# Designing a minibinder against a Paenibacillus DUF6933 protein

The target was the DUF6933 domain-containing protein from Paenibacillus sp. MMS18-CY102.

Target sequence: MLMFRFTKTLMKDMKATPVENEKIPLLYSWHANIIKLNNRKHIIFINDRSRLCVIIDGVRSSQLNVLKDKFRAALTEYLLSEGVQAQAIESYFQPGTEWLIAKTNSRSVRSSMTEFYLYAKHLEREYDNNHERMKSLNRLIFKPIDYYEPRNVFKEEIAKLQTVK

Starting binder sequence: NEKEKFKKKIEKKLEKPIKEFDELNKSLEHHHHHKERLRFRRIFLYFLMDKYPEENREVFKEIKEEIDESASDDDFEDVLD

Nothing was measured experimentally: all structures and effects on binding are a model's predictions.

## Variant 1

With H33Y, R42K and D68Q, predicted affinity decreased. On binder helix 2, Lys42 kept the salt bridge to target Glu115 but lost arginine's packing. On helix 3, Gln68 removed a like-charge pairing with Glu115 but gave up the hydrogen bond to target Tyr147, which may have cost more. Position 33 made no steady contact.

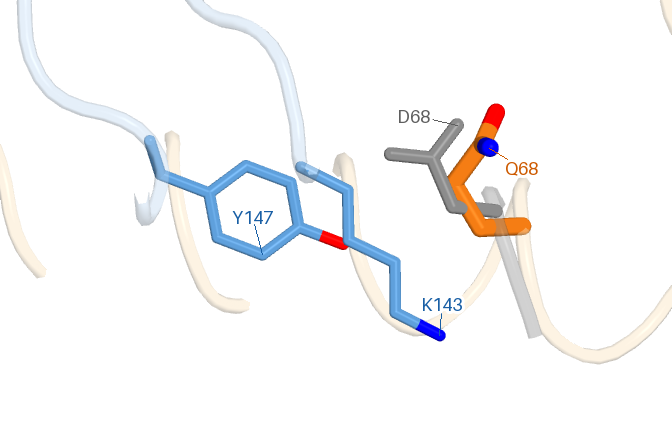
D68Q near target Lys143 and Tyr147, with the old side chain gray, the new one orange and target residues blue. Throughout, dashed lines are the polar contacts of just the one model drawn; some don't hold up in repeat predictions, and the text doesn't count them.

## Variant 2

L28W and E65V left predicted affinity about the same. The larger Trp28, in a binder loop, packed against target His122, which leucine had only grazed. Val65 lay against target Tyr147 as glutamate had, suggesting that this contact needed no charge.

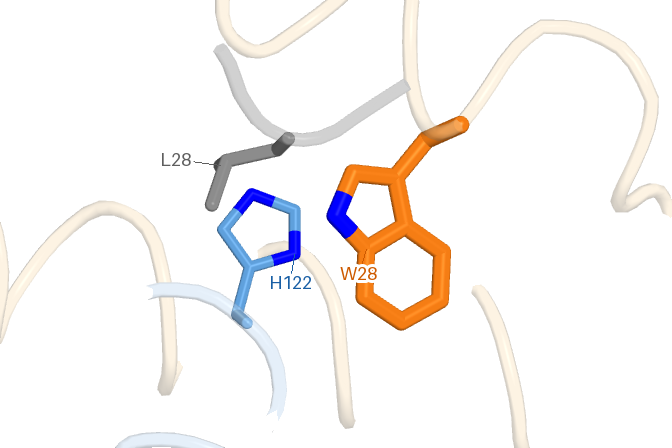
L28W beside target His122, with the old binder superimposed on the new pose.

## Variant 3

The variant carrying R39K, R57H and K64L greatly underperformed in silico and could not be placed reliably. Binder Arg39 had packed on target Leu118, while Arg57 and Lys64 had formed salt bridges to target Glu149 and Glu115. Removing these two positive charges was a plausible cause, though neither replacement was tested alone.

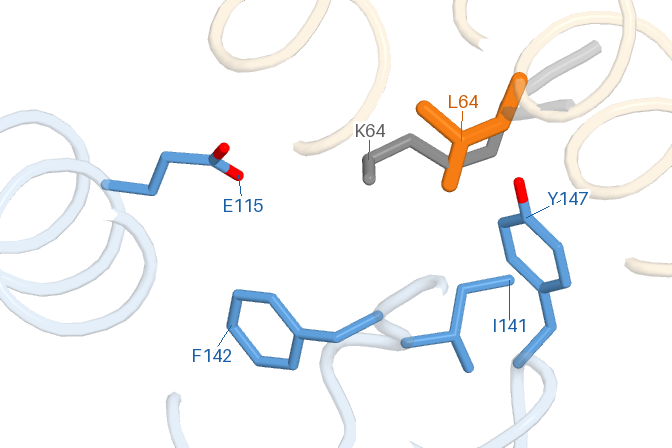
K64L with target Glu115, Ile141, Phe142 and Tyr147.

## Variant 4

Together, Y46F, D50E and L80M were expected neither to help nor to hurt. Binder Phe46 lost tyrosine's hydrogen bonds but added packing on target Leu123 and Leu137, perhaps in compensation. Glu50 kept a hydrogen bond to target Ser136 and lost the one to Tyr127. Near the binder's C-terminus, Met80 retained leucine's packing and also reached target Asn33.

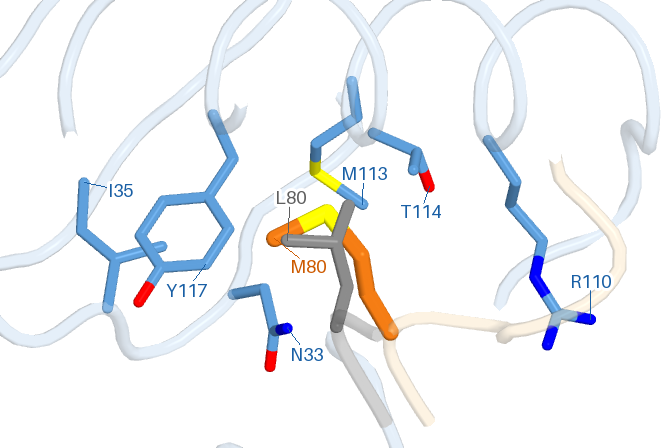
L80M among target Asn33, Met113, Thr114 and Tyr117.

## Variant 5

F60L and F76M lowered predicted affinity. Binder Leu60 lost phenylalanine's marginal contact with target Ile141, whereas Met76, in the terminal loop, spread onto target Ser111 and Glu115 while keeping Thr114 and Leu118. These contacts did not readily explain the decline.

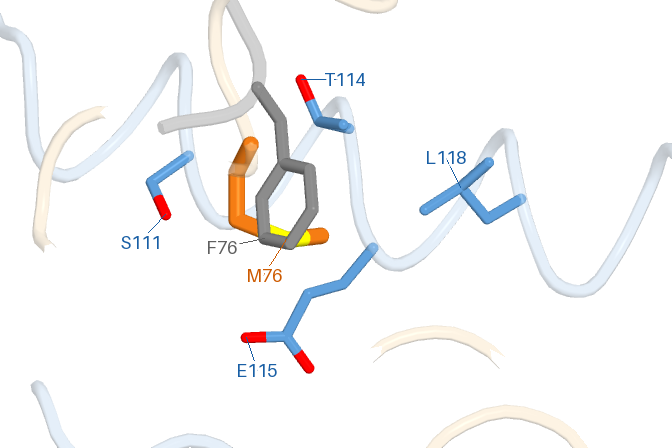
F76M against target Ser111, Thr114, Glu115 and Leu118.

## Variant 6

R42I, E54V and D81E performed much like the parent sequence in silico. Binder Ile42 packed on target Glu115 without a salt bridge, while the terminal Glu81 traded packing on target Thr7 for a salt bridge to Arg110. Loss and gain may have cancelled. Position 54 had no steady partner.

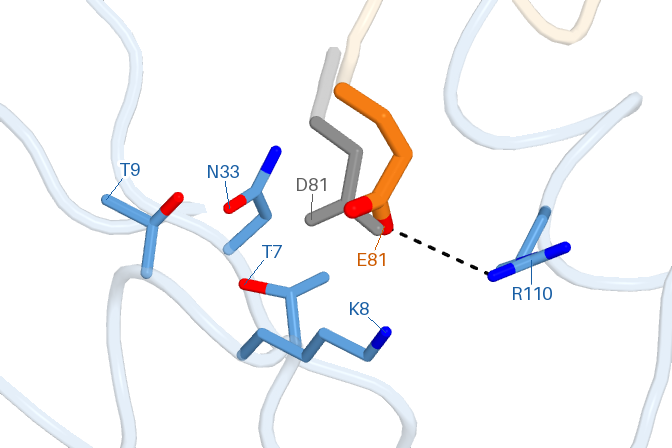
D81E near target Thr7, Lys8 and Arg110.

## Variant 7

Predicted affinity fell sharply with D50I and D68S, and no dependable binding mode emerged. Binder Asp50 had hydrogen-bonded to target Tyr127 and Ser136, and Asp68 to target Tyr147. Isoleucine cannot make such side-chain bonds and serine may have been too short, but their effects could not be separated.

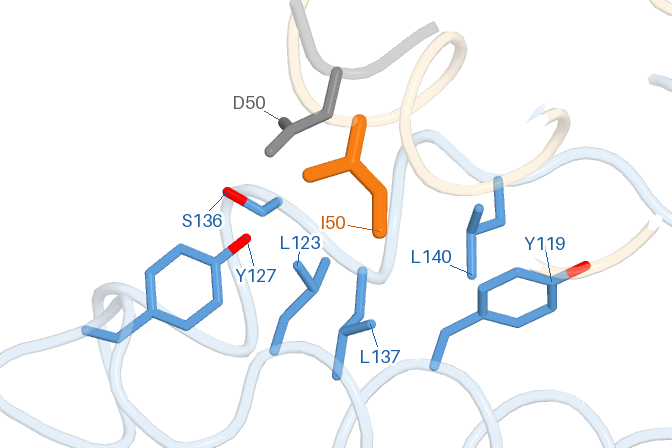
D50I with target Tyr119, Tyr127, Ser136 and Leu140.

## Variant 8

H31N and D50Y made little difference to predicted affinity. Binder Tyr50 exchanged aspartate's hydrogen bonds for one to target Glu126 and packed on Tyr119, Leu123 and Tyr127, so the site appeared to accept a ring. Asn31 lost only a faint contact with target His122.

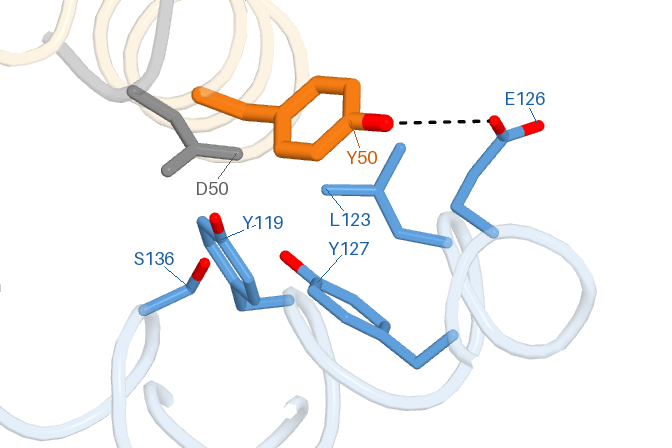
D50Y among target Tyr119, Leu123, Glu126 and Tyr127.

## Variant 9

With L24E, R39N and D50F, predicted affinity increased greatly, and this variant became the parent sequence. Binder Phe50 replaced aspartate's hydrogen bonds with packing on target Tyr119, Arg139 and Leu140, and its helix 2 neighbors Ile43 and Phe47 also settled onto Tyr119. Asn39 still touched target Leu118, and position 24 made no steady contact. A nonpolar cluster around Tyr119 was a likely explanation, although D50F was not isolated.

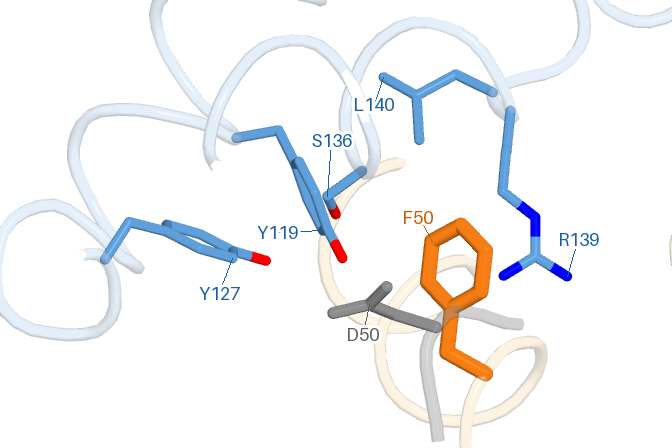
D50F beside target Tyr119, Arg139 and Leu140.

## Variant 10

K61M, E65W and V79Y left predicted affinity essentially unchanged. On binder helix 3, Met61 and Trp65 packed on target Tyr147, as the charged residues had. Tyr79 reached target Thr114 and Leu118, where valine had made no steady contact, without evident benefit.

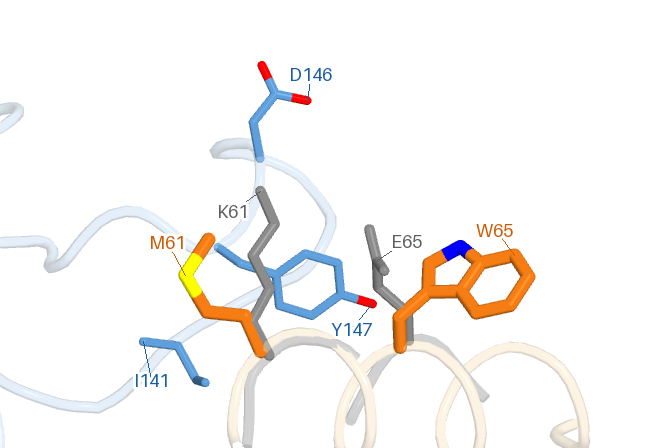
K61M and E65W near target Ile141, Asp146 and Tyr147.

## Variant 11

I43S and L80Y were expected to hurt binding. Binder Ile43 had packed on target Leu118, Tyr119 and His122, but the small, polar serine scarcely reached this patch. Tyr80 left target Asn33, Met113 and Tyr117 for Arg107. The binder's Arg42 also lost its salt bridge to target Glu115, suggesting a wider disturbance.

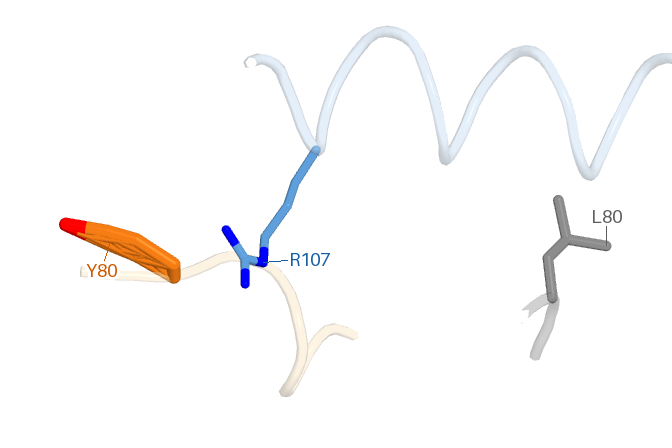
L80Y near target Arg107, with the old binder superimposed on the new pose.

## Variant 12

Combining I43S with D68W and F76W sharply decreased predicted affinity and left the binder's placement uncertain. Serine again removed most of Ile43's nonpolar surface, while bulky tryptophans replaced Asp68, the partner of target Tyr147, and Phe76, which had rested on target Arg107. Any of these changes could have contributed.

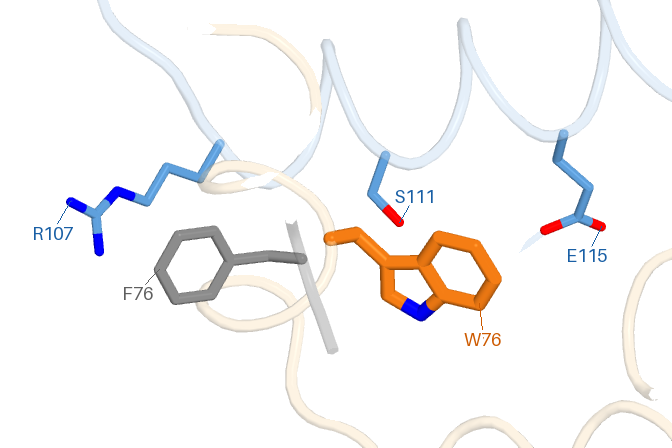
F76W near target Arg107, Ser111 and Glu115, with the variant superimposed on the earlier design's pose.

## Variant 13

R42P, F47H and F50K underperformed by a wide margin in silico. Binder Pro42 lost the salt bridge to target Glu115, and proline tends to distort helices. His47 and Lys50 merely brushed the target where both phenylalanines had packed on its Tyr119, so the nonpolar cluster was probably dismantled.

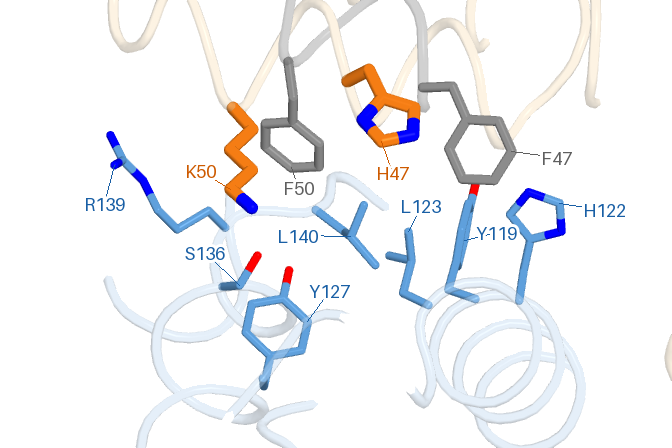
F50K and F47H near target Tyr119, His122, Leu123 and Leu140.

## Variant 14

The variant with S27H and I43T outperformed the parent sequence in silico and was carried forward. Binder Thr43 gave up target Leu118 but still packed on Tyr119 and His122, and Met49 gained contact with target Leu140. Unlike serine, threonine retains isoleucine's branching, which may have preserved the fit. Loop position 27 made no steady contact, and the source of the gain remained unclear.

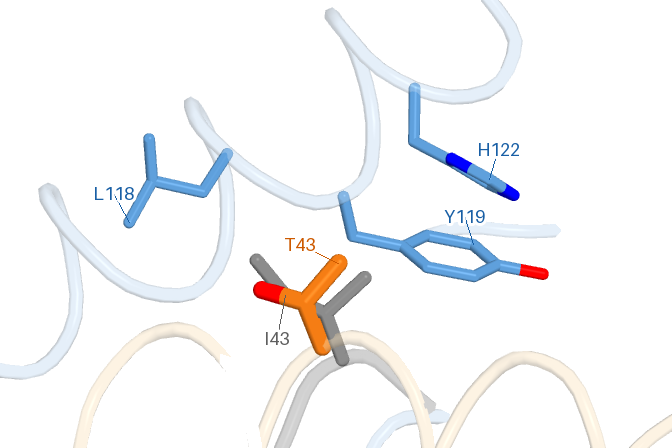
I43T beside target Leu118, Tyr119 and His122.

## Variant 15

Y46F, F50W and L80F were expected to hurt considerably. Binder Phe46 lost the hydrogen bonds to target Glu115 and the Ile141 backbone. Trp50 left phenylalanine's site on target Tyr119, Arg139 and Leu140 for Leu123 and Glu126, while Phe80 gained packing around target Met113. Since Y46F had been tolerated in variant 4, the larger ring at position 50 was a suspect, though the background differed.

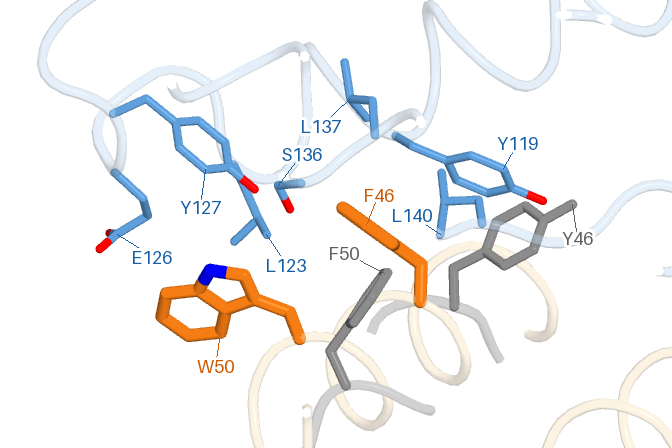
Y46F and F50W among target Tyr119, Leu123, Glu126 and Leu140.

## Variant 16

D74E and E77D had no appreciable effect on predicted affinity. Both replacements conserved charge in the binder's terminal loop, where position 74 remained without a steady partner and position 77 still only grazed target Arg107.

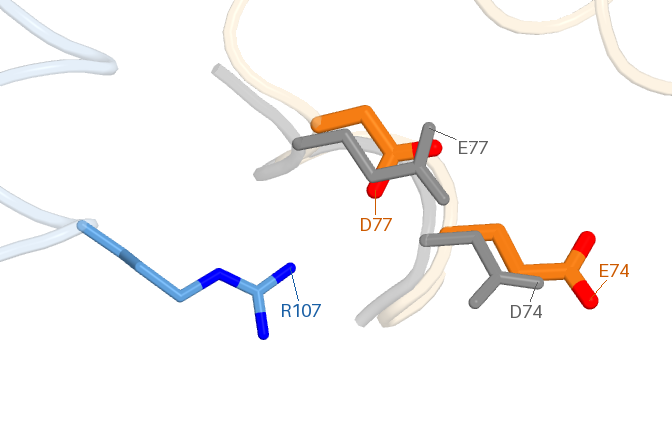
E77D and D74E near target Arg107.

## Variant 17

A large decrease in predicted affinity followed T43E and E54Y. The charged binder Glu43 lost threonine's packing on target Tyr119 and His122. Glu54 had by now formed a salt bridge to target Arg139, which Tyr54 replaced with packing alone. Binder Phe50 also slipped off Tyr119 and Arg139, and Tyr46 lost its bond to the target's Ile141 backbone, suggesting that the central interface had shifted.

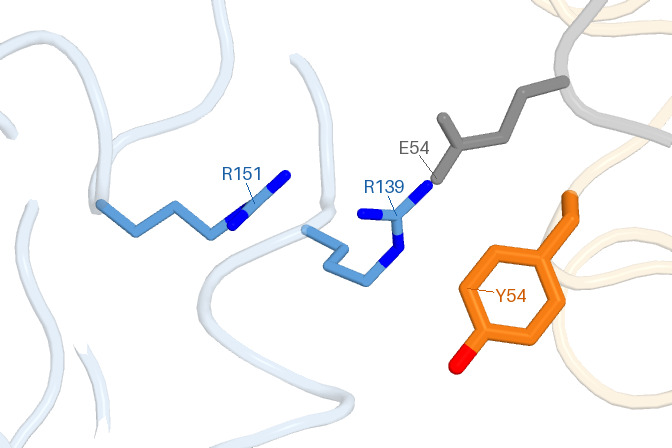
E54Y near target Arg139 and Arg151.

## The final design and the target's preferences

Variant 14 was the best design. It carried L24E, S27H, R39N, I43T and D50F, and greatly outperformed the starting binder in silico, with a confidently modelled interface.

Final binder sequence: NEKEKFKKKIEKKLEKPIKEFDEENKHLEHHHHHKERLNFRRTFLYFLMFKYPEENREVFKEIKEEIDESASDDDFEDVLD

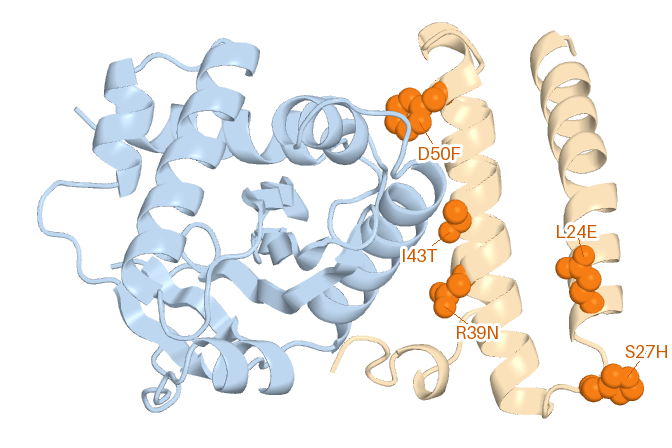
The final complex, with the target pale blue, the binder pale orange and side chains differing from the start as orange spheres.

Because replacements came in groups, preferences at single positions remained inferences. On binder helix 2, the predictions favored nonpolar packing around target Tyr119 and Leu140: phenylalanine at positions 47 and 50, methionine at 49, and a compact, branched residue at 43, preferably threonine. Tyr46 added hydrogen bonds to target Glu115 and the Ile141 backbone.

Around this center, the predictions favored keeping complementary charges: binder Arg42 and Lys64 for target Glu115, Glu54 for target Arg139, and Arg57 for target Glu149, although isoleucine at 42 was tolerated in one combination. Binder Asp68 hydrogen-bonded to target Tyr147, and every variant replacing it underperformed in silico. Positions 61 and 65 accepted either charged or nonpolar side chains, and extra contacts from the terminal loop brought no evident gain.

The predictions argued against serine or glutamate at 43, proline at 42, isoleucine, lysine or tryptophan at 50, and removing the positive charges at 57 and 64 together.